Mutating an antibody Fv against a Bacillota helix-turn-helix regulator

The target is a helix-turn-helix transcriptional regulator from Bacillota: MGVNRVKVARICKNLTQDEVSKLLGVTISTYNRKELGLVDFKREEVLRLAKILDLTLQDVNEIFFNNKLTDMLNKNQTA

The starting Fv, with VH and VL each numbered sequentially: VH: EVQLVESGGDLVKPGGSLKLSCAASRFTVSNFSMSWVRQTPDKRLEWVATIKARGGNTYYPDSVKGRFTISRDNAKNTLYLQMSSLRSEDTAMYYCARVIALIMDYWGQGTSVTVSS VL: DVVMTQTPLSLPVSLGDQASISCRSSQSVDPDDLDNELHWYLQKPGQSPKVLMYKITDRFSGVSDRFSGSGSGTDFTLKISRVEAEDLGVYFCSQSTDTSTTFGAGTKLELK

Computed backbone of the complex, before any changes:
């Protein structure tokens, strides 16, 4: 579900997949597969995409980590 | 497609104030970082203000900090630069620019500001 | 303060020449650093600046492959393999962070 939020963020900025793929340094076909969730974004691509789309740390956690970063912190508190 | 149109440039006396506008079309100003860059008569470019997309944080170089304020009006889709305590060295062509991933990817045509006695 | 030094400040050429423009920064640029990037802009006569290159080597959309960028650390070069009339104007390098941008003084590419 988080990958659909990449598409929403891109569309809200009125950016095409071609524009984002060029800024990200991947082919448009590779970008399309990544945005559809068929192939994962690499770590460096996540960081670059956050700059392109102005994603917050919370957005990145939700979209790319399925909120697992929050789960890690909560486990340290309750065991 | 994306358009940025600056206005409000004028001749002003030292110590005066002026408010520049940048009307944007084909994109939503609040979704992007936006900058003002000026070109002095010797053709040098100097960045003078940025407002970030989310949160609206603003940044300025020391040369204008405290005298210039960048702002935006989301309802009018317009970026502003409020200038005060103007000096002769502020004489320049003022451009607004859209920023994506630190790249100024679209620039307006500029509006001319002259600060002279 | 970041200082960007461009050389030469004026570059007279004939059409068809190769051209090379140098940019030196007082602050190192790593091509993998997302918070400190080097870009090139071209201002043609009578026009506002337009982005030409970003992240040292990447051509912006619509930019001819006659343009290439290179460099690392503090030293960067923009090359034009064969100068055409539409390439004339002033070339600016810039170093951008999340909180600031600095431009070089510009290199004017002009006919001999």
């Amino acid at each position: 579900m988080g990958v659909n939020r990449v598409k929403v963020a891109r569309i809200c900025k009125n950016l095409t997949q071609d524009e984002v793929s060029k800024l990200l340094g991947v082919t448009i076909s590779t970008y399309n597969r990544k945005e559809l969730g068929l192939v994962d974004f690499k770590r460096e691509e996540v960081l670059r995409l956050a700059k392109i789309l102005d994603l917050t740390l919370q957005d990145v956690n939700e979209i790319f980590f399925n909120n697992k970063l929050t789960d890690m912190l909560n486990k340290n508190q309750t065991a | 497609e994306v358009q940025l149109v600056e206005s409000g440039g004028d001749l002003v006396k030292p110590g005066g104030s002026l408010k520049l506008s940048c009307a944007a079309s084909r994109f939503t100003v609040s979704n992007f970082s936006m900058s003002w860059v000026r070109q002095t008569p010797d053709k040098r470019l100097e960045w003078v203000a940025t407002i970030k997309a989310r949160g609206g944080n603003t940044y300025y170089p020391d040369s204008v900090k405290g005298r210039f304020t960048i702002s935006r009006d989301n309802a009018k889709n317009t970026l502003y630069l409020q200038m005060s305590s103007l000096r002769s060295e502020d004489t320049a062509m003022y451009y607004c620019a859209r920023v994506i991933a630190l790249i100024m990817d679209y620039w307006g045509q500029g509006t001319s500001v002259t600060v002279s006695s | 303060d970041v200082v960007m030094t461009q050389t030469p400040l004026s570059l007279p050429v004939s059409l068809g020449d190769q051209a090379s423009i140098s940019c030196r920064s007082s602050q190192s640029v790593d091509p993998d650093d997302l918070d400190n990037e080097l870009h090139w802009y071209l201002q043609k006569p009578g026009q506002s600046p337009k982005v030409l290159m970003y992240k040292i080597t990447d051509r912006f959309s619509g930019v001819s492959d006659r343009f290439s960028g290179s460099g690392s650390g503090t030293d960067f070069t923009l090359k034009i393999s064969r100068v055409e009339a539409e390439d004339l104007g002033v070339y600016f390098c810039s170093q951008s962070t999340d909180t600031s941008t600095t431009f070089g003084a510009g290199t004017k590419l002009e006919l001999k």

All structures and binding effects described here are computed predictions, not measurements.

1. The first variant changes VL Glu37 to Gly in CDR-L1, where the glutamate forms a salt bridge with Arg48 on a target helix. It ranks far lower than the starting design. No reliable pose emerges, but glycine cannot pair with arginine and may also loosen the loop, either of which could account for the drop.

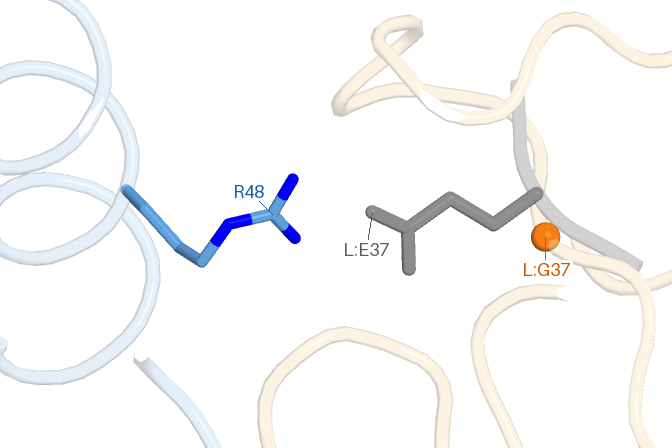
VL Glu37 to Gly beside target Arg48, with the old residue in gray, the new one in orange and the target's in blue. Dashes in these pictures mark polar contacts in a single prediction; the text follows the consensus of the predictions, so the two can differ.

2. Mutating VL Glu37 to Trp replaces the same partner of target Arg48 with a large aromatic. Predicted affinity falls relative to the start, though less steeply than with glycine. The binding geometry is again uncertain. Since both a tiny and a bulky neutral residue lose ground, the negative charge is probably what matters here.

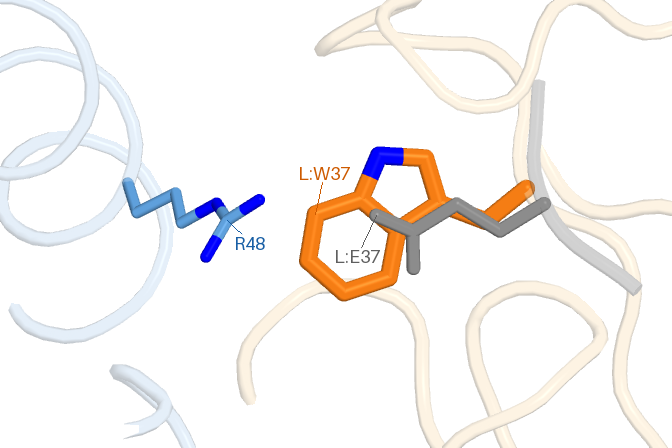
VL Glu37 to Trp, shown with target Arg48.

3. Two mutations come together: VH Gly55 to Glu in CDR-H2 and VL Asp32 to Asn in CDR-L1. Neither original residue has a consistent contact with the target. The pair is predicted to boost binding greatly, and both carry forward in the best design so far. The new residues make no consistent contact either, so contacts do not explain the gain, and neither mutation can be credited alone.

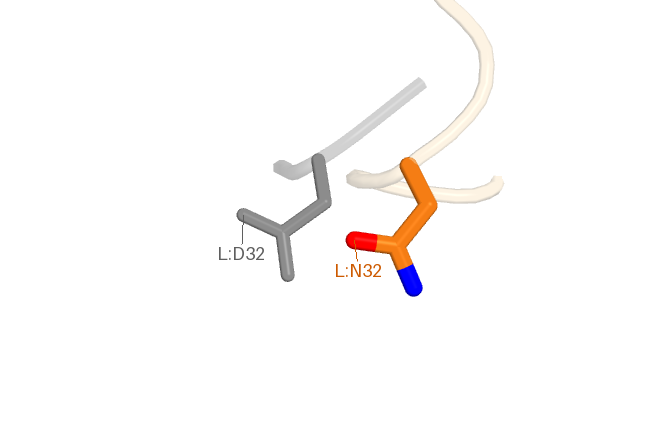
VL Asp32 to Asn, with no target residue near enough to draw.

4. This variant combines VH Asn31 to Tyr in CDR-H1 with VL Tyr54 to Asn in the framework. The original asparagine hydrogen-bonds to the backbone of target Cys12 and, through its own backbone, to target Lys13. The original tyrosine bonds to the backbone of target Lys22 and rests against target Leu23. The variant scores below the best design so far. VH Tyr31 lies against Cys12 and Lys13 but keeps only the Lys13 bond, while VL Asn54 hardly reaches Leu23. Either site could be responsible.

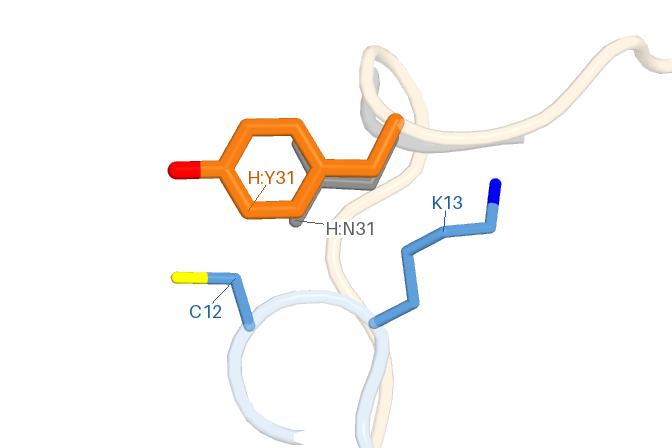
VH Asn31 to Tyr beside target Cys12 and Lys13.

5. In CDR-H3, VH Ile103 to Val is paired with VH Tyr106 to Phe. The isoleucine only grazes target Leu23 and Arg48, and the tyrosine has no lasting target contact. Predicted affinity falls sharply, and the complex cannot be placed with confidence. Such light contacts do not explain the loss; the missing methyl or hydroxyl may help support the loop's shape.

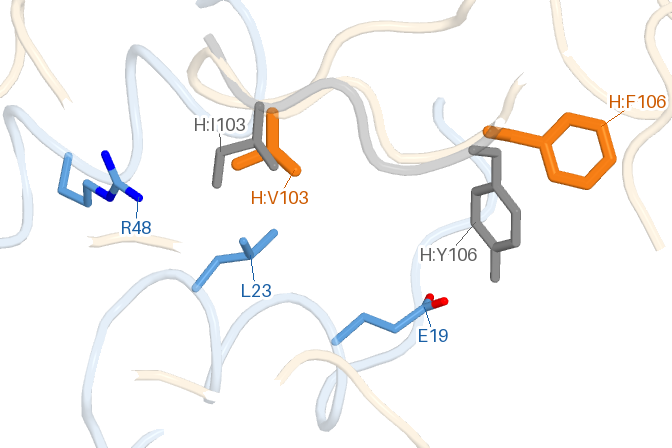
VH Ile103 to Val and VH Tyr106 to Phe, with target Glu19, Leu23 and Arg48.

6. VL Tyr54 to Gln changes only the residue that bonds to the target's Lys22 backbone and covers its Leu23. The mutation is expected to hurt binding badly. Glutamine finds a hydrogen bond to target Arg48 but gives up both original contacts. A flexible polar side chain seems a poor substitute for a ring that covers leucine while holding a hydroxyl near the backbone.

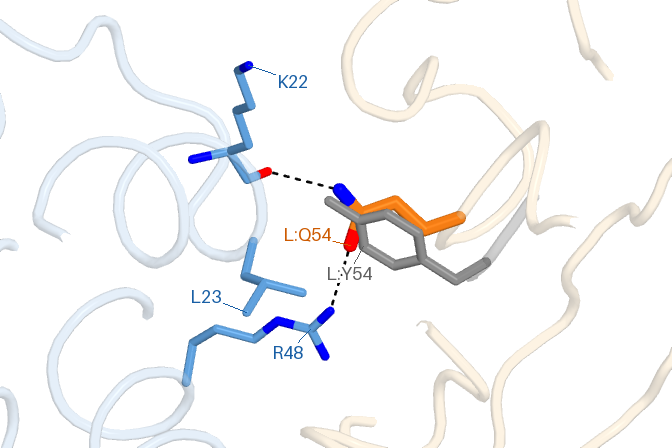
VL Tyr54 to Gln among target Lys22, Leu23 and Arg48.

7. Next come VH Leu102 to Lys in CDR-H3 and VL Leu34 to Tyr in CDR-L1. The VH leucine brushes target Lys51, while the VL leucine sits against target Leu47, Arg48 and Lys51. This variant ranks far lower than the best design so far and has no dependable pose. Lysine may be repelled by this basic helix face, or tyrosine may crowd it, but the effects cannot be separated.

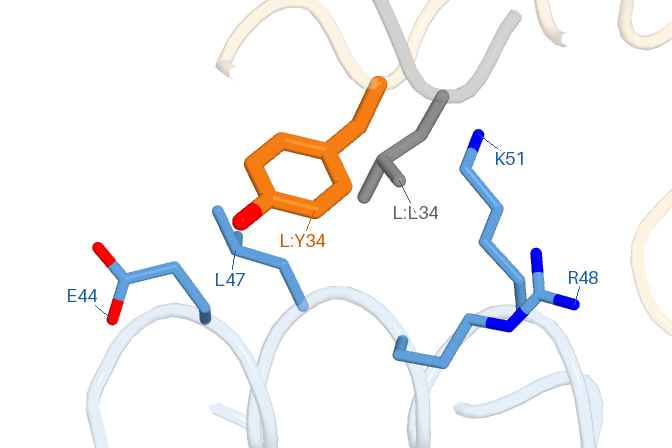
VL Leu34 to Tyr, with target Glu44, Leu47, Arg48 and Lys51.

8. VH Asn31 to Glu alters the CDR-H1 residue that hydrogen-bonds to the target's Cys12 backbone and Lys13. Predicted affinity rises, making this the best design so far, and the mutation carries forward. Glutamate rests against Cys12 and keeps the backbone bond to Lys13. Meanwhile, VH Arg54 trades its salt bridge with target Asp59 for a bond to the target's Leu53 backbone and packing against its Asp54. The gain may reflect that rearrangement or a favorable negative charge near Lys13, although no salt bridge appears there.

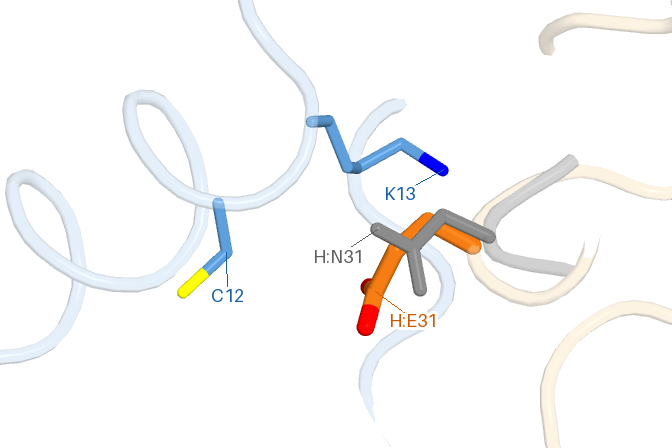
VH Asn31 to Glu next to target Cys12 and Lys13.

9. At the base of CDR-H3, VH Arg98 to Ile replaces a residue with only a glancing contact to target Leu15. The variant scores far below the best design so far and yields no trustworthy pose. That small contact hardly explains the result. Arginine at this spot often braces CDR-H3 in antibodies, so a structural role is plausible.

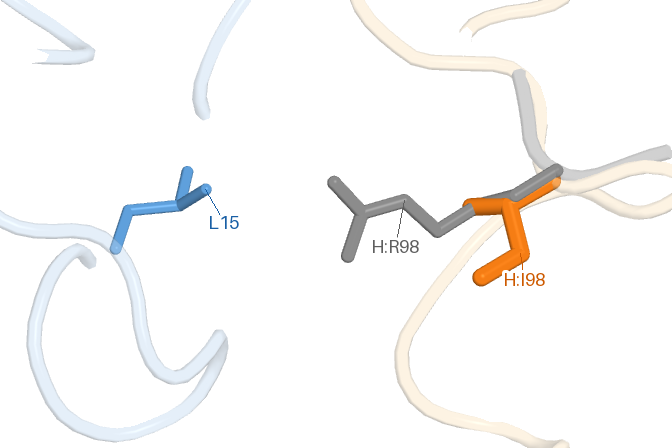
VH Arg98 to Ile near target Leu15, with the variant overlaid on the earlier design's pose.

10. VL Ser61 to Lys lengthens a CDR-L2 residue that just reaches target Lys22. Predicted affinity is essentially unchanged, and the mutation is not kept. The lysine does form a salt bridge with target Glu19. Its benefit may be canceled by the cost of ordering a long side chain and stripping water from the charges.

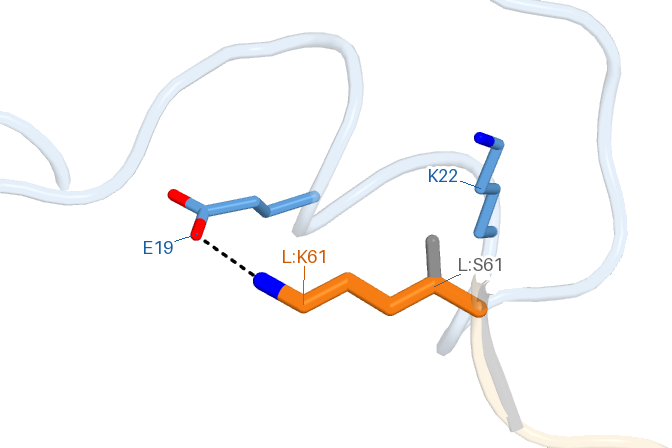
VL Ser61 to Lys, shown with target Glu19 and Lys22.

11. In CDR-H1, VH Phe32 to Asp replaces a ring nestled against target Lys13 and Leu15. The change is predicted to diminish binding severely. With no convincing pose, the new contacts are unknown. Aspartate is short and charged, so it probably cannot cover the leucine and the hydrocarbon stem of the lysine, however attractive the lysine's charge looks.

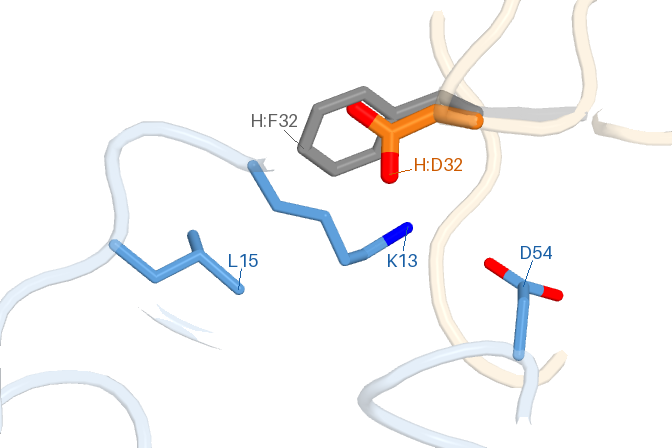
VH Phe32 to Asp, overlaid on the earlier design's pose, with target Lys13, Leu15 and Asp54.

12. This variant reverts VH Glu31 to Asn and adds VH Ala53 to Ser in CDR-H2. The glutamate contacts target Cys12 and Lys13, and the alanine sits against target Asp54. It ranks much lower. Asparagine regains its Cys12 backbone bond and serine still touches Asp54, but VH Arg54 loses its bond to target Leu53. Undoing the gain from variant 8 likely explains part of the drop, and its size hints that serine adds a cost.

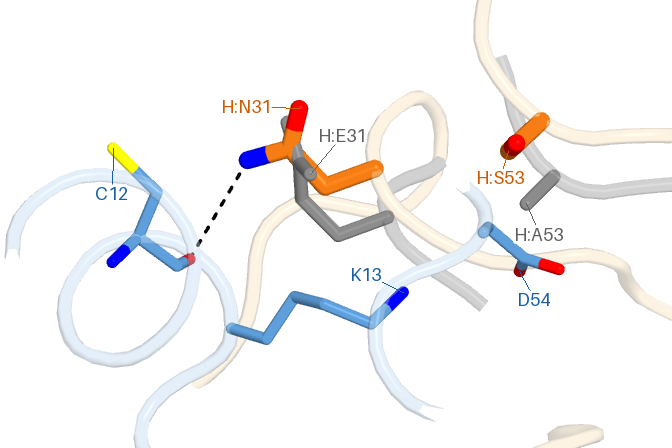
VH Glu31 to Asn and VH Ala53 to Ser, with target Cys12, Lys13 and Asp54.

13. VL Ser61 to Pro returns to the serine that skims target Lys22. The result scores below the best design so far. Proline now presses against Lys22, and neighboring VL Phe60 gains contact with target Leu23, so the added contacts do not explain the loss. Because lysine is tolerated here, proline's restriction of the backbone is a reasonable suspect.

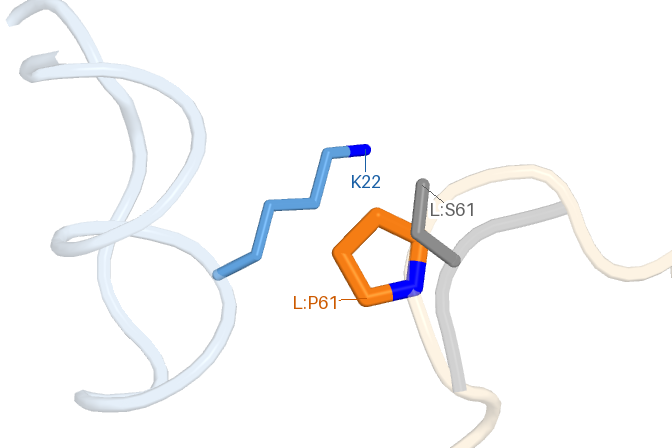
VL Ser61 to Pro beside target Lys22.

14. VH Ile100 to Val takes one carbon from a CDR-H3 side chain that touches target Leu15, Leu23 and Ile52. Predicted affinity falls a long way. Valine reaches only Ile52, and VH Arg54 also loses its packing against target Asp54. Isoleucine's full length appears necessary to span this hydrophobic patch.

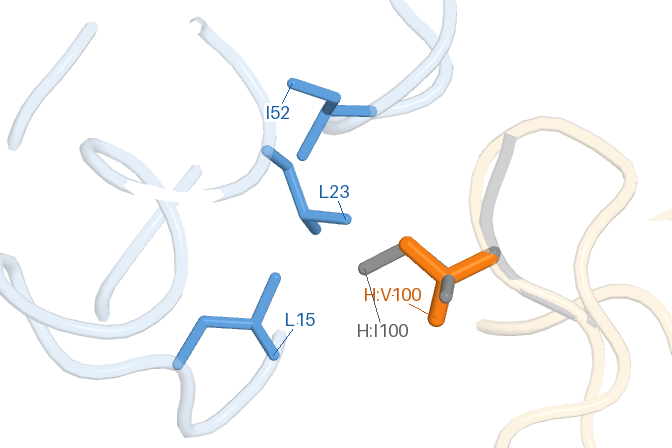
VH Ile100 to Val among target Leu15, Leu23 and Ile52.

15. VH Arg54 to Asp reverses a charge in CDR-H2. The arginine lies near the like charge of target Lys13, hydrogen-bonds to the backbones of target Leu53 and Asp54, and leans on the latter residue. The swap is expected to hurt binding greatly, and no clear pose results. Aspartate's side chain cannot donate those bonds and may be repelled by target Asp54 and Asp59, which probably outweighs any relief near Lys13.

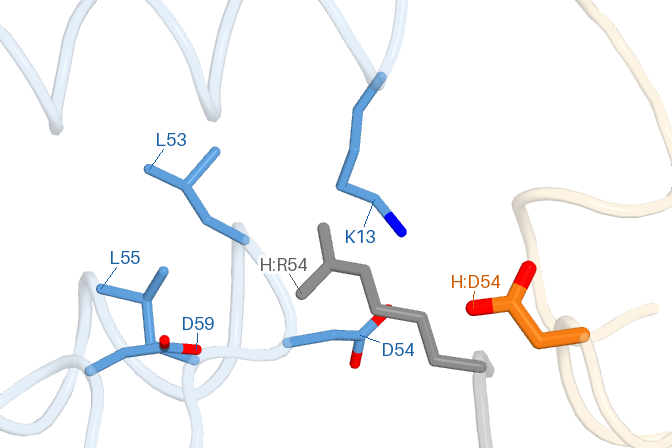
VH Arg54 to Asp, with target Lys13, Leu53, Asp54, Leu55 and Asp59.

16. Here VH Phe27 to Ser in CDR-H1 accompanies VL Tyr54 to Arg. The phenylalanine lightly touches target Lys13, while the tyrosine engages target Lys22 and Leu23. The variant ranks lower. Serine has no stable contact, but the new arginine bonds to the backbones of Lys22 and Leu23 and still covers Leu23. VL Ser61 gains a bond to Lys22, and VH Arg54 stops packing against target Asp54. The new positive charge lies close to target Arg48 and may offset the added bonds, or losing the phenylalanine may unsettle CDR-H1.

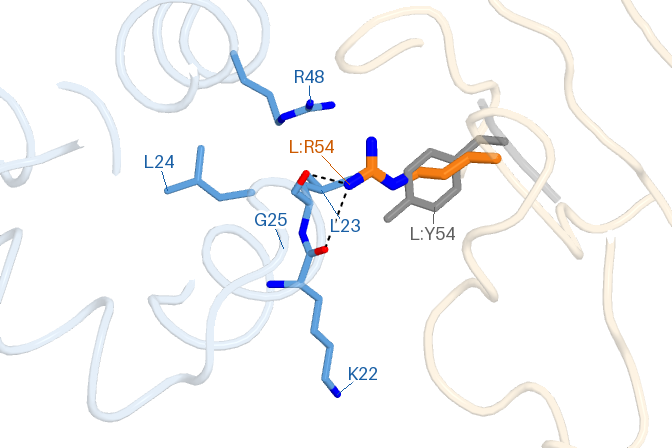
VL Tyr54 to Arg, with target Lys22, Leu23, Leu24, Gly25 and Arg48.

17. VH Ile103 to Trp and VL Tyr54 to Trp enlarge two residues around target Leu23. The isoleucine grazes it and target Arg48, and the tyrosine covers it while bonding to the target's Lys22 backbone. Together they are predicted to diminish binding strongly. Both tryptophans touch Leu23, and the VL one also meets Arg48, but the Lys22 bond is gone. VH Phe32, Ile100 and Ala101 lose contact with target Leu15, Leu23 and Ile52, respectively, suggesting that the combined bulk pries the interface apart.

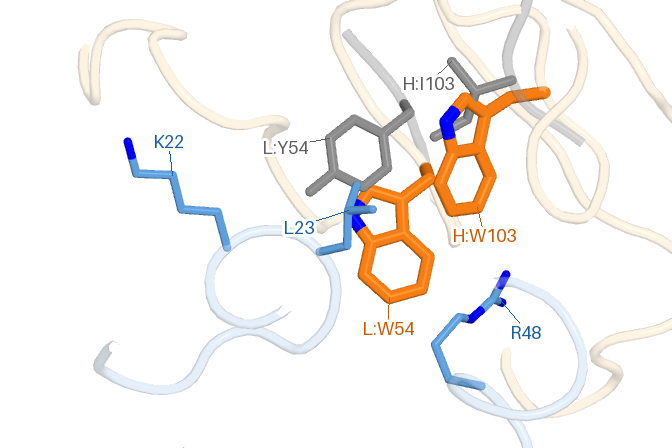
VL Tyr54 to Trp and VH Ile103 to Trp, with target Lys22, Leu23 and Arg48.

The best design overall is variant 8, which carries VH Asn31 to Glu, VH Gly55 to Glu and VL Asp32 to Asn. It ranks far higher than the start, and its interface is predicted with moderate confidence.

Its sequence is: VH: EVQLVESGGDLVKPGGSLKLSCAASRFTVSEFSMSWVRQTPDKRLEWVATIKAREGNTYYPDSVKGRFTISRDNAKNTLYLQMSSLRSEDTAMYYCARVIALIMDYWGQGTSVTVSS VL: DVVMTQTPLSLPVSLGDQASISCRSSQSVDPNDLDNELHWYLQKPGQSPKVLMYKITDRFSGVSDRFSGSGSGTDFTLKISRVEAEDLGVYFCSQSTDTSTTFGAGTKLELK

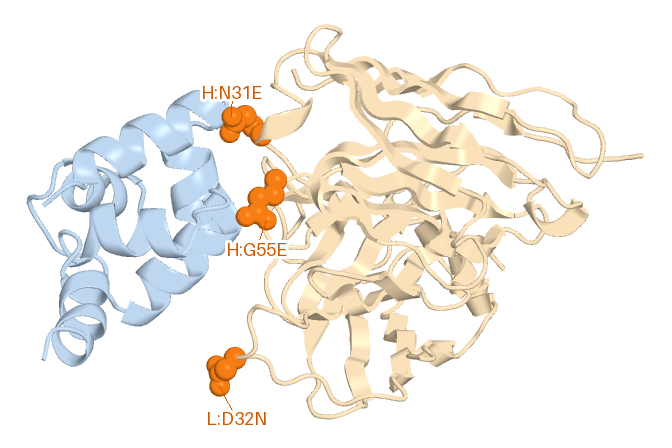
The final complex, with the target in pale blue, the binder in pale orange and side chains that differ from the start as orange spheres.

Against this target, the predictions favor a closely fitted hydrophobic center. VH Ile100 spans target Leu15, Leu23 and Ile52, with an aromatic at VH 32 covering target Lys13 and Leu15, and a small VH Ala101 against target Lys51 and Ile52. Tyrosine is preferred at VL 54, where it supplies both packing and a bond to the target backbone; every variant that replaces it ranks lower, although only glutamine is tested alone.

Around that center, the target's basic Arg48 and Lys51 are met by acids at VL 37, 35 and 98, with VL Leu34 alongside. Of those acids, only Glu37 is tested directly. On the VH side, the predictions favor glutamate over asparagine at 31 and a long hydrogen-bond donor, arginine, at 54. VH Glu55 and VL Asn32 are best kept as a pair, even though contacts do not explain their benefit.

The predictions argue against shortening VH Ile100, putting aspartate at VH 32 or 54, removing the acid at VL 37, placing proline at VL 61, or crowding target Leu23 with two tryptophans. They also call for caution at CDR-H3 residues with little target contact, such as VH Arg98. An extra salt bridge or packing contact at the rim does not by itself raise predicted affinity.